# Varying a minibinder against a DUF2190 family protein

The starting design is a 73-residue minibinder that lays its strands and an adjoining loop against its target, a DUF2190 family protein.

Starting design: QKYRKGGRTYFLHPIELERDGERLDLVAEFEEENGRIFFIEAFEAQEDENVPMSEAEQEYLLREFLEWLRENQ

Target: MAKNQKYPENKHIALTADKAYKSGQAVAIGAYRGVALIDAEQGDRVTVWLDGSWEIDVTGALTEGQVVYLGSSGLTATANDTPWGVSNQAKATGTGPAEVAPFGMLAPSAGGSGE

Structure prediction before any mutation:
Amino acid sequence: MAKNQKYPENKHIALTADKAYKSGQAVAIGAYRGVALIDAEQGDRVTVWLDGSWEIDVTGALTEGQVVYLGSSGLTATANDTPWGVSNQAKATGTGPAEVAPFGMLAPSAGGSGE
Amino acid sequence: QKYRKGGRTYFLHPIELERDGERLDLVAEFEEENGRIFFIEAFEAQEDENVPMSEAEQEYLLREFLEWLRENQ
């Protein structure tokens, strides 16, 4: 039985911003997927929240349980190389709010090997 | 910002607090329960370090957040 637990829940963390973020914006930094809590410039430290569900604009139609991705203009239903989380609700096409939950920390794909 | 977890609603609000002539950039967390809002904790906004708050500071942060809510409803 492990005795080295620091915190029972890892729900937020300080990260180095890889670009500018606004408070409430979805972030993908390394394997972390979360929500920035403050405005940050590239290179700033920023607290990123990793759990819970959030109301964030998503572009595209969604069904409940669908994976949402992080694109250059924010969260999108269109699949890309940056999965971010899941939608808790259906939504019609267009850009508008949806209740979404970030993945938090992605498992490494076995896949560093694909390089 | 507002998030939900375990059927409960939480608020995360960036706020500045002056302490001993220094400006602290904080994020304060509050929980909503039964129509009431309670202070949970505050942490430094960039480094995510918990910052203990006195009772007076907790009341100040809560008052500022409630005022912000009224103005942004």

All structures and binding effects here are computed, not measured.

The binder's Tyr3, Leu12 and Phe43 cover a hydrophobic patch formed by target Leu37, Trp49 and Trp54. Binder Arg4 and Ala45 make main-chain hydrogen bonds with target Ser53 and Thr47, while binder Lys5 and Glu47 form salt bridges with target Asp51 and Arg45, respectively. Each design is built on the best so far, its parent.

## Design 1: p.Leu12Met/p.Phe43Tyr

If p.Leu12Met/p.Phe43Tyr is made, the binder is predicted to bind far worse, so the parent stays. Both original side chains lie against target Leu37 and Trp49. The variant cannot be placed reliably; the patch may dislike a flexible methionine or an added hydroxyl, but we cannot separate the two.

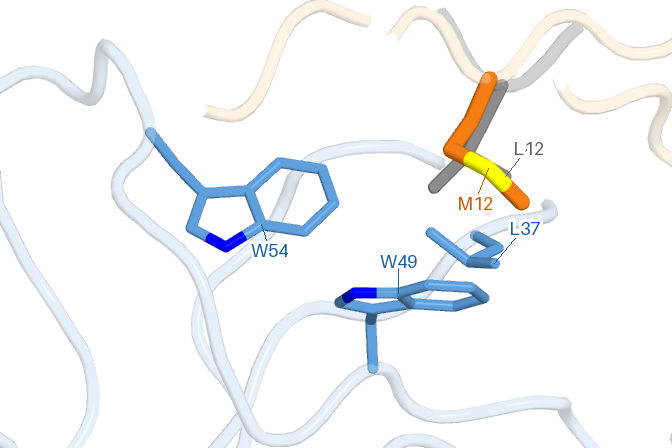
Binder p.Leu12Met, with the old side chain gray, the new one orange, and target Leu37, Trp49 and Trp54 blue. In every panel, a dashed line is a polar contact in that particular model; only those that persist from model to model count as bonds in the text.

## Design 2: p.Asp48Ser

Against the target, p.Asp48Ser makes for a far better predicted binder, which becomes the parent. Like aspartate, serine hydrogen-bonds to target His12 and nestles against Ile13, Ala14 and Thr47. It trades a bond to the target's Ile13 backbone for a backbone hydrogen bond with Thr47, and binder Glu44 gains one there too. The smaller, neutral residue probably lets the loop settle better.

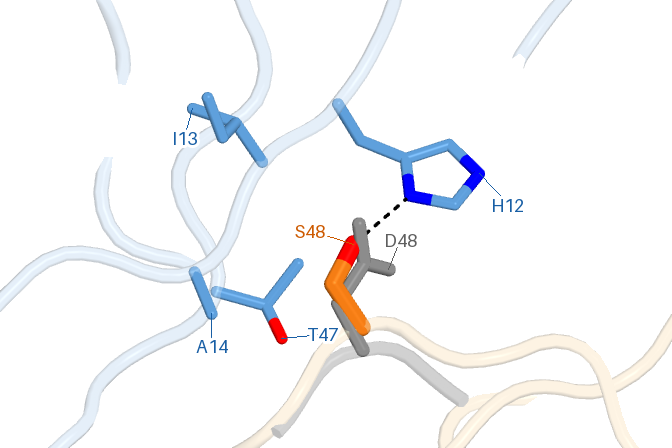
Binder p.Asp48Ser with target His12, Ile13, Ala14 and Thr47.

## Design 3: p.Gln46Asn/p.Ser48Asp

For the p.Gln46Asn/p.Ser48Asp variant, computed affinity declines sharply, and neither mutation is kept. Asparagine bonds to the backbone of target Arg45 but gives up glutamine's packing against Ile38 and Arg45. Binder residues 44 and 48 also lose their backbone bonds to target Thr47. The returning aspartate could explain much of the loss.

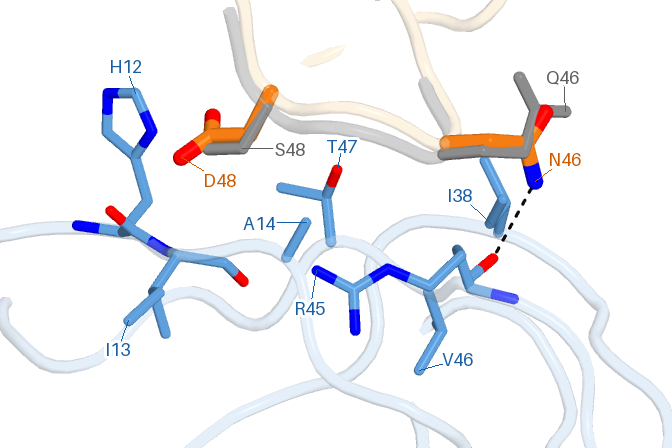
Binder p.Gln46Asn/p.Ser48Asp with target His12, Ile38, Arg45 and Thr47.

## Design 4: p.Gln1Leu

Carrying p.Gln1Leu, the binder is expected to bind better than the parent, and replaces it. Glutamine hydrogen-bonds to target Ser23 and the Leu37 backbone and touches Trp54; leucine simply rests against Leu37. A nonpolar contact may be worth more here than hydrogen bonds that compete with water.

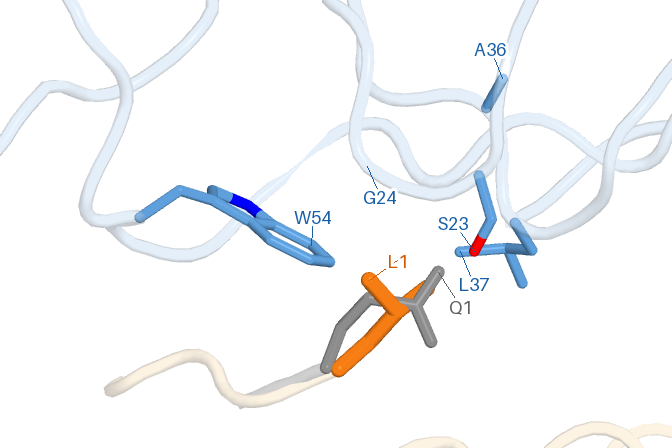
Binder p.Gln1Leu with target Ser23, Leu37 and Trp54.

## Design 5: p.Trp68Tyr

Under p.Trp68Tyr, modelled affinity hardly moves, and tryptophan stays. Neither ring at this position in the binder's helix makes lasting contact with the target, which likely explains the indifference.

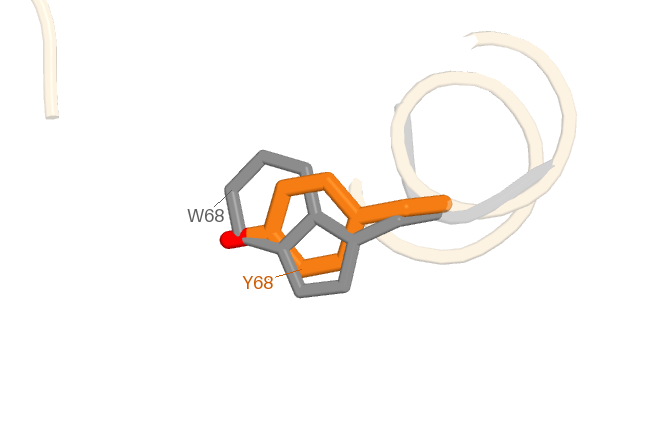
Binder p.Trp68Tyr, with no target residue near enough to draw.

## Design 6: p.Gln46Tyr

All told, the p.Gln46Tyr variant is predicted to bind more weakly, and is dropped. Tyrosine keeps the contact with target Ile38 but loses Arg45, and the main-chain bond between binder Ala45 and target Thr47 disappears. The bulky ring may push the loop out of position.

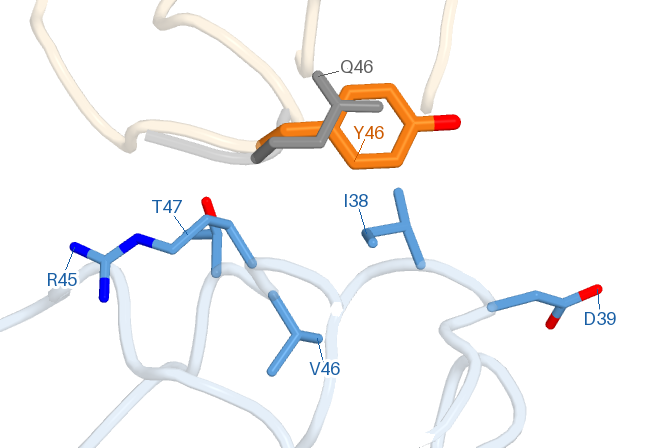
Binder p.Gln46Tyr with target Ile38, Arg45 and Thr47.

## Design 7: p.Arg4Pro/p.Glu29Lys

If we make p.Arg4Pro/p.Glu29Lys, predicted binding is far worse, so the parent stands. No trustworthy placement emerges, leaving only the old contacts to reason from. Binder Arg4 pairs its backbone with target Ser53, and proline, lacking an amide hydrogen, suits strands poorly. Binder Glu29 lies against target Trp49 and forms a salt bridge with Lys11, which lysine would repel. Either mutation could be responsible.

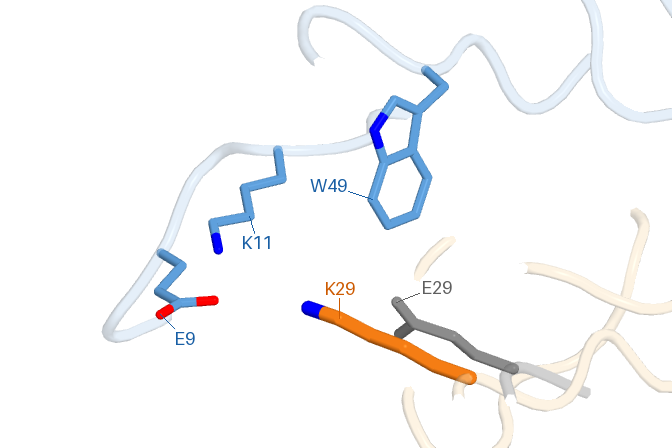
Binder p.Glu29Lys with target Glu9, Lys11 and Trp49.

## Design 8: p.Tyr3Ser/p.Lys5Ala

The pair p.Tyr3Ser/p.Lys5Ala makes for a much worse modelled binder and is set aside. In the binder's first strand, Ser3 still touches target Trp54 and bonds to the Ser53 backbone, but no longer reaches Trp49. Binder Ala5 forfeits the salt bridge to target Asp51. A new bridge from binder Arg4 to target Glu99 apparently cannot compensate.

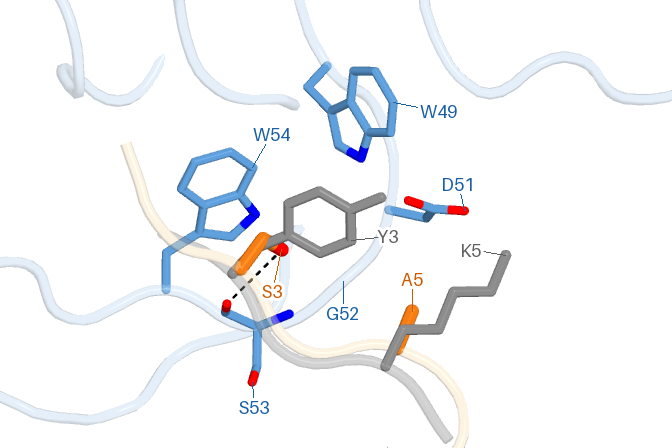
Binder p.Tyr3Ser/p.Lys5Ala with target Trp49, Asp51, Ser53 and Trp54.

## Design 9: p.Lys2Met/p.Tyr3Arg

For p.Lys2Met/p.Tyr3Arg, predicted affinity falls steeply, and the parent remains. Binder Lys2 only grazes the target, and methionine finds no lasting contact. Arginine abandons tyrosine's packing against target Trp49 and Trp54 and brings positive charge near target Lys11, whose bridge to binder Glu29 is lost. Position 3 looks the likelier cause, though it is not tested alone.

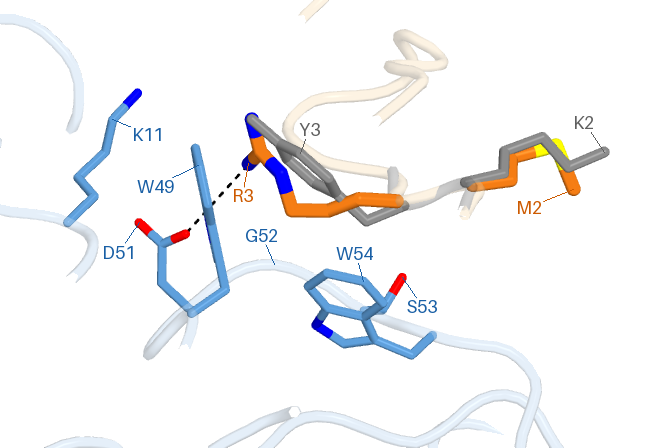
Binder p.Lys2Met/p.Tyr3Arg with target Lys11, Trp49 and Trp54.

## Design 10: p.Ser48Asp

Carrying p.Ser48Asp, the binder is computed to bind worse than its Leu1-bearing parent, so serine stays. Aspartate regains the bond to the target's Ile13 backbone but loses the backbone bond to Thr47, seemingly a poor exchange.

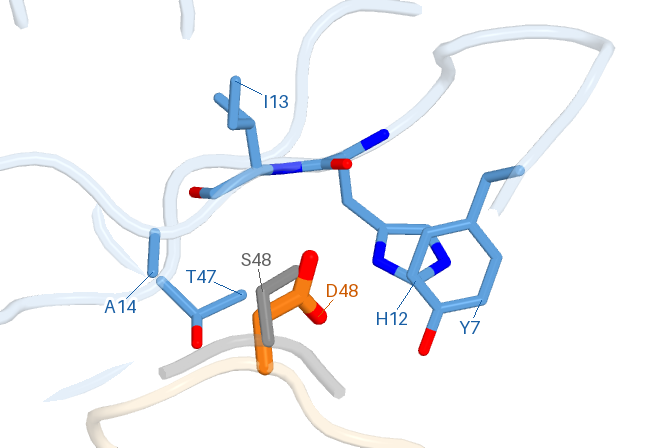
Binder p.Ser48Asp with target His12, Ile13, Ala14 and Thr47.

## Design 11: p.Pro14Arg/p.Glu41Gln

Under p.Pro14Arg/p.Glu41Gln, predicted affinity moves upward, and both mutations enter the parent. Arginine touches target Ile38 as proline does, while glutamine loses glutamate's hydrogen bond to target His12. Binder Leu1 gains contact with target Trp54, but other contacts lapse, including binder Glu29's bridge to target Lys11. The contacts do not explain the gain. Removing proline from a strand may help, but neither mutation is isolated.

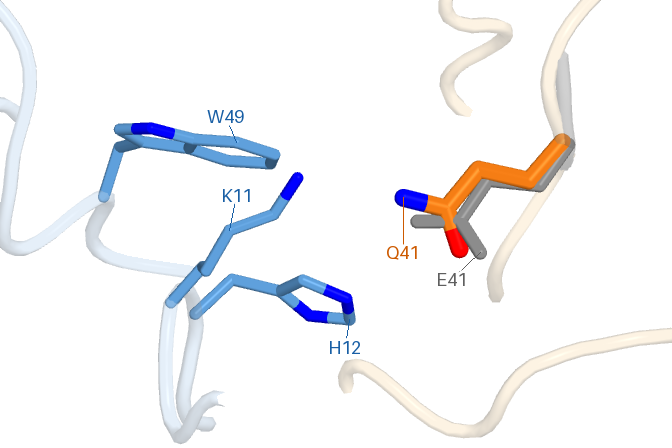
Binder p.Glu41Gln with target Lys11, His12 and Trp49.

## Design 12: p.Leu1Gln/p.Glu49Asn

Overall, the p.Leu1Gln/p.Glu49Asn variant is expected to bind far more weakly, and is discarded. Glutamine recovers its hydrogen bonds but lacks leucine's contacts with target Gly24 and Trp54. In the loop, asparagine replaces a salt bridge to target Lys6 with a hydrogen bond to Tyr7. Design 4 suggests that losing leucine accounts for at least part of the drop.

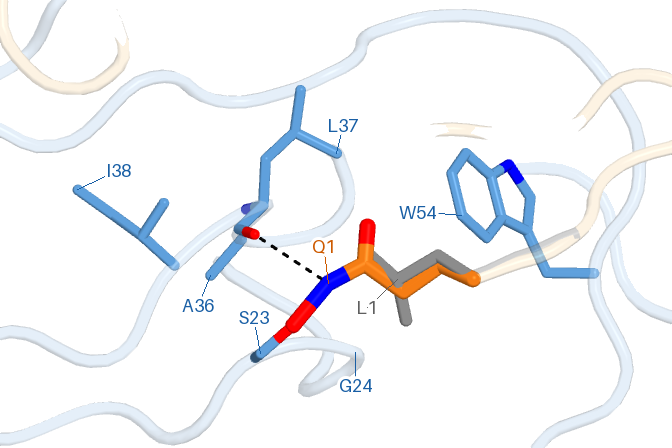
Binder p.Leu1Gln with target Ser23, Gly24, Leu37 and Trp54.

## Design 13: p.Glu49Ile

If p.Glu49Ile is made, the binder is predicted to bind about equally well, and glutamate stays. The bridge to target Lys6 goes, while binder Ser48 and Asn50 gain hydrogen bonds with target His12. The bridge seems either dispensable or offset by those gains.

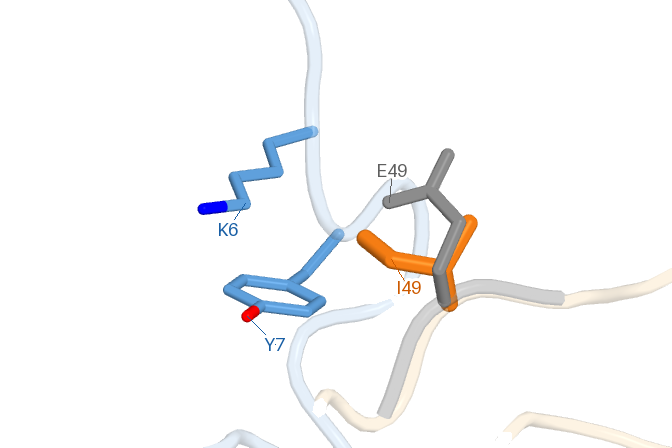
Binder p.Glu49Ile with target Lys6 and Tyr7.

## Design 14: p.Lys5Arg

Against the target, p.Lys5Arg makes for essentially unchanged computed binding and is not adopted. Arginine keeps the bridge to target Asp51, loses the one to Glu9 and approaches the positive Lys11. Preserving the Asp51 pairing may be enough.

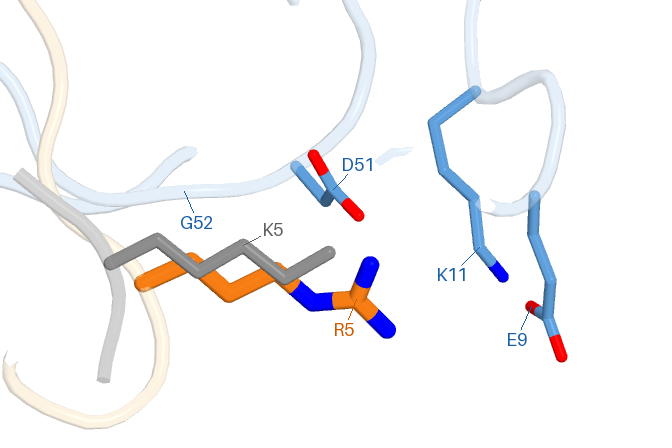
Binder p.Lys5Arg with target Glu9, Lys11 and Asp51.

## Design 15: p.Ser48Asp

For p.Ser48Asp, now alongside binder Arg14 and Gln41, modelled affinity declines sharply, and serine is retained. Aspartate still bonds to target His12, but binder residues 44 and 48 both lose backbone bonds to target Thr47, again suggesting a less well seated loop.

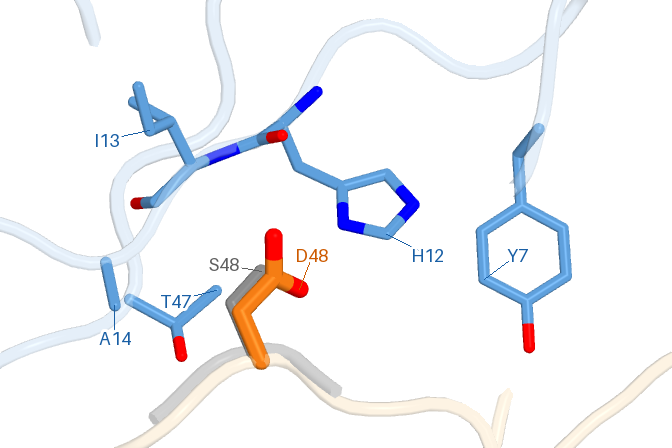
Binder p.Ser48Asp with target His12, Ile13, Ala14 and Thr47.

## Design 16: p.Phe43Ile

Carrying p.Phe43Ile, the binder is predicted to bind much like the parent, which is kept. Isoleucine holds on to target His12 and Trp49 but loses Leu37 and Thr47. Binder Val27 now meets target Leu37, and binder Gln46 pairs its backbone with target Val46, perhaps compensating.

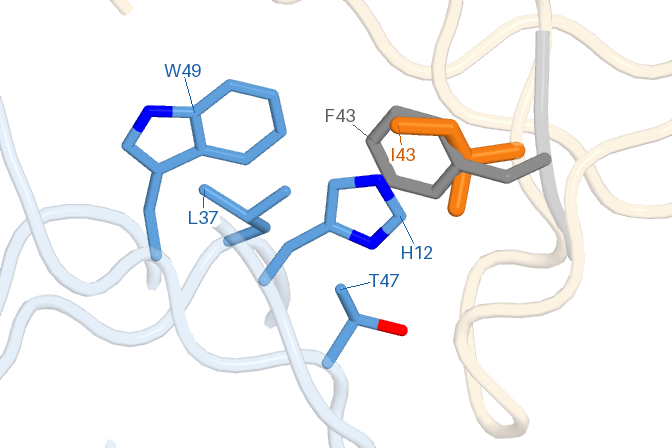
Binder p.Phe43Ile with target His12, Leu37, Thr47 and Trp49.

## The resulting design: p.Gln1Leu/p.Pro14Arg/p.Glu41Gln/p.Asp48Ser

Design 11 is the best overall, with a confidently modelled interface and far better predicted binding than the start.

Its sequence: LKYRKGGRTYFLHRIELERDGERLDLVAEFEEENGRIFFIQAFEAQESENVPMSEAEQEYLLREFLEWLRENQ

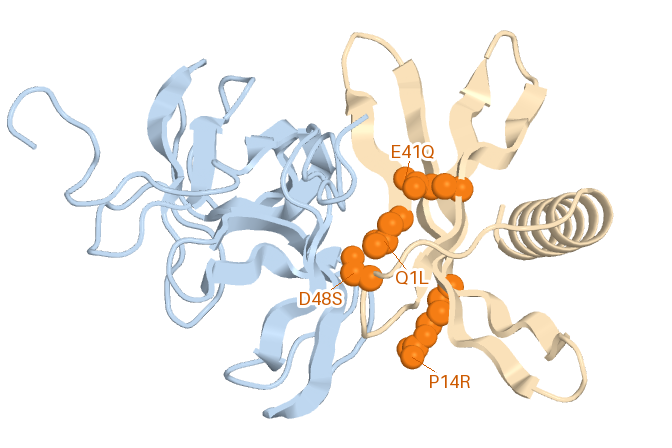
The whole complex, with the target pale blue, the binder pale orange and side chains that differ from the start as orange spheres.

## What this target wants

The predictions favor hydrophobic cover over target Leu37, Trp49 and Trp54. On the binder, that means leucine at position 1, phenylalanine or isoleucine at 43 and, judging only from paired mutations, Tyr3 and Leu12. They also favor backbone bonding to target Ser53 and Thr47, with a small, neutral serine at binder position 48. Either lysine or arginine serves at binder position 5, opposite target Asp51, while binder Arg14 and Gln41 are supported only as a pair.

Within the binder, the predictions argue against aspartate at 48, tyrosine at 46 and glutamine at 1. Less certainly, because these mutations come in pairs, they disfavor serine or arginine at 3, proline at 4, alanine at 5, methionine at 12, lysine at 29 and tyrosine at 43.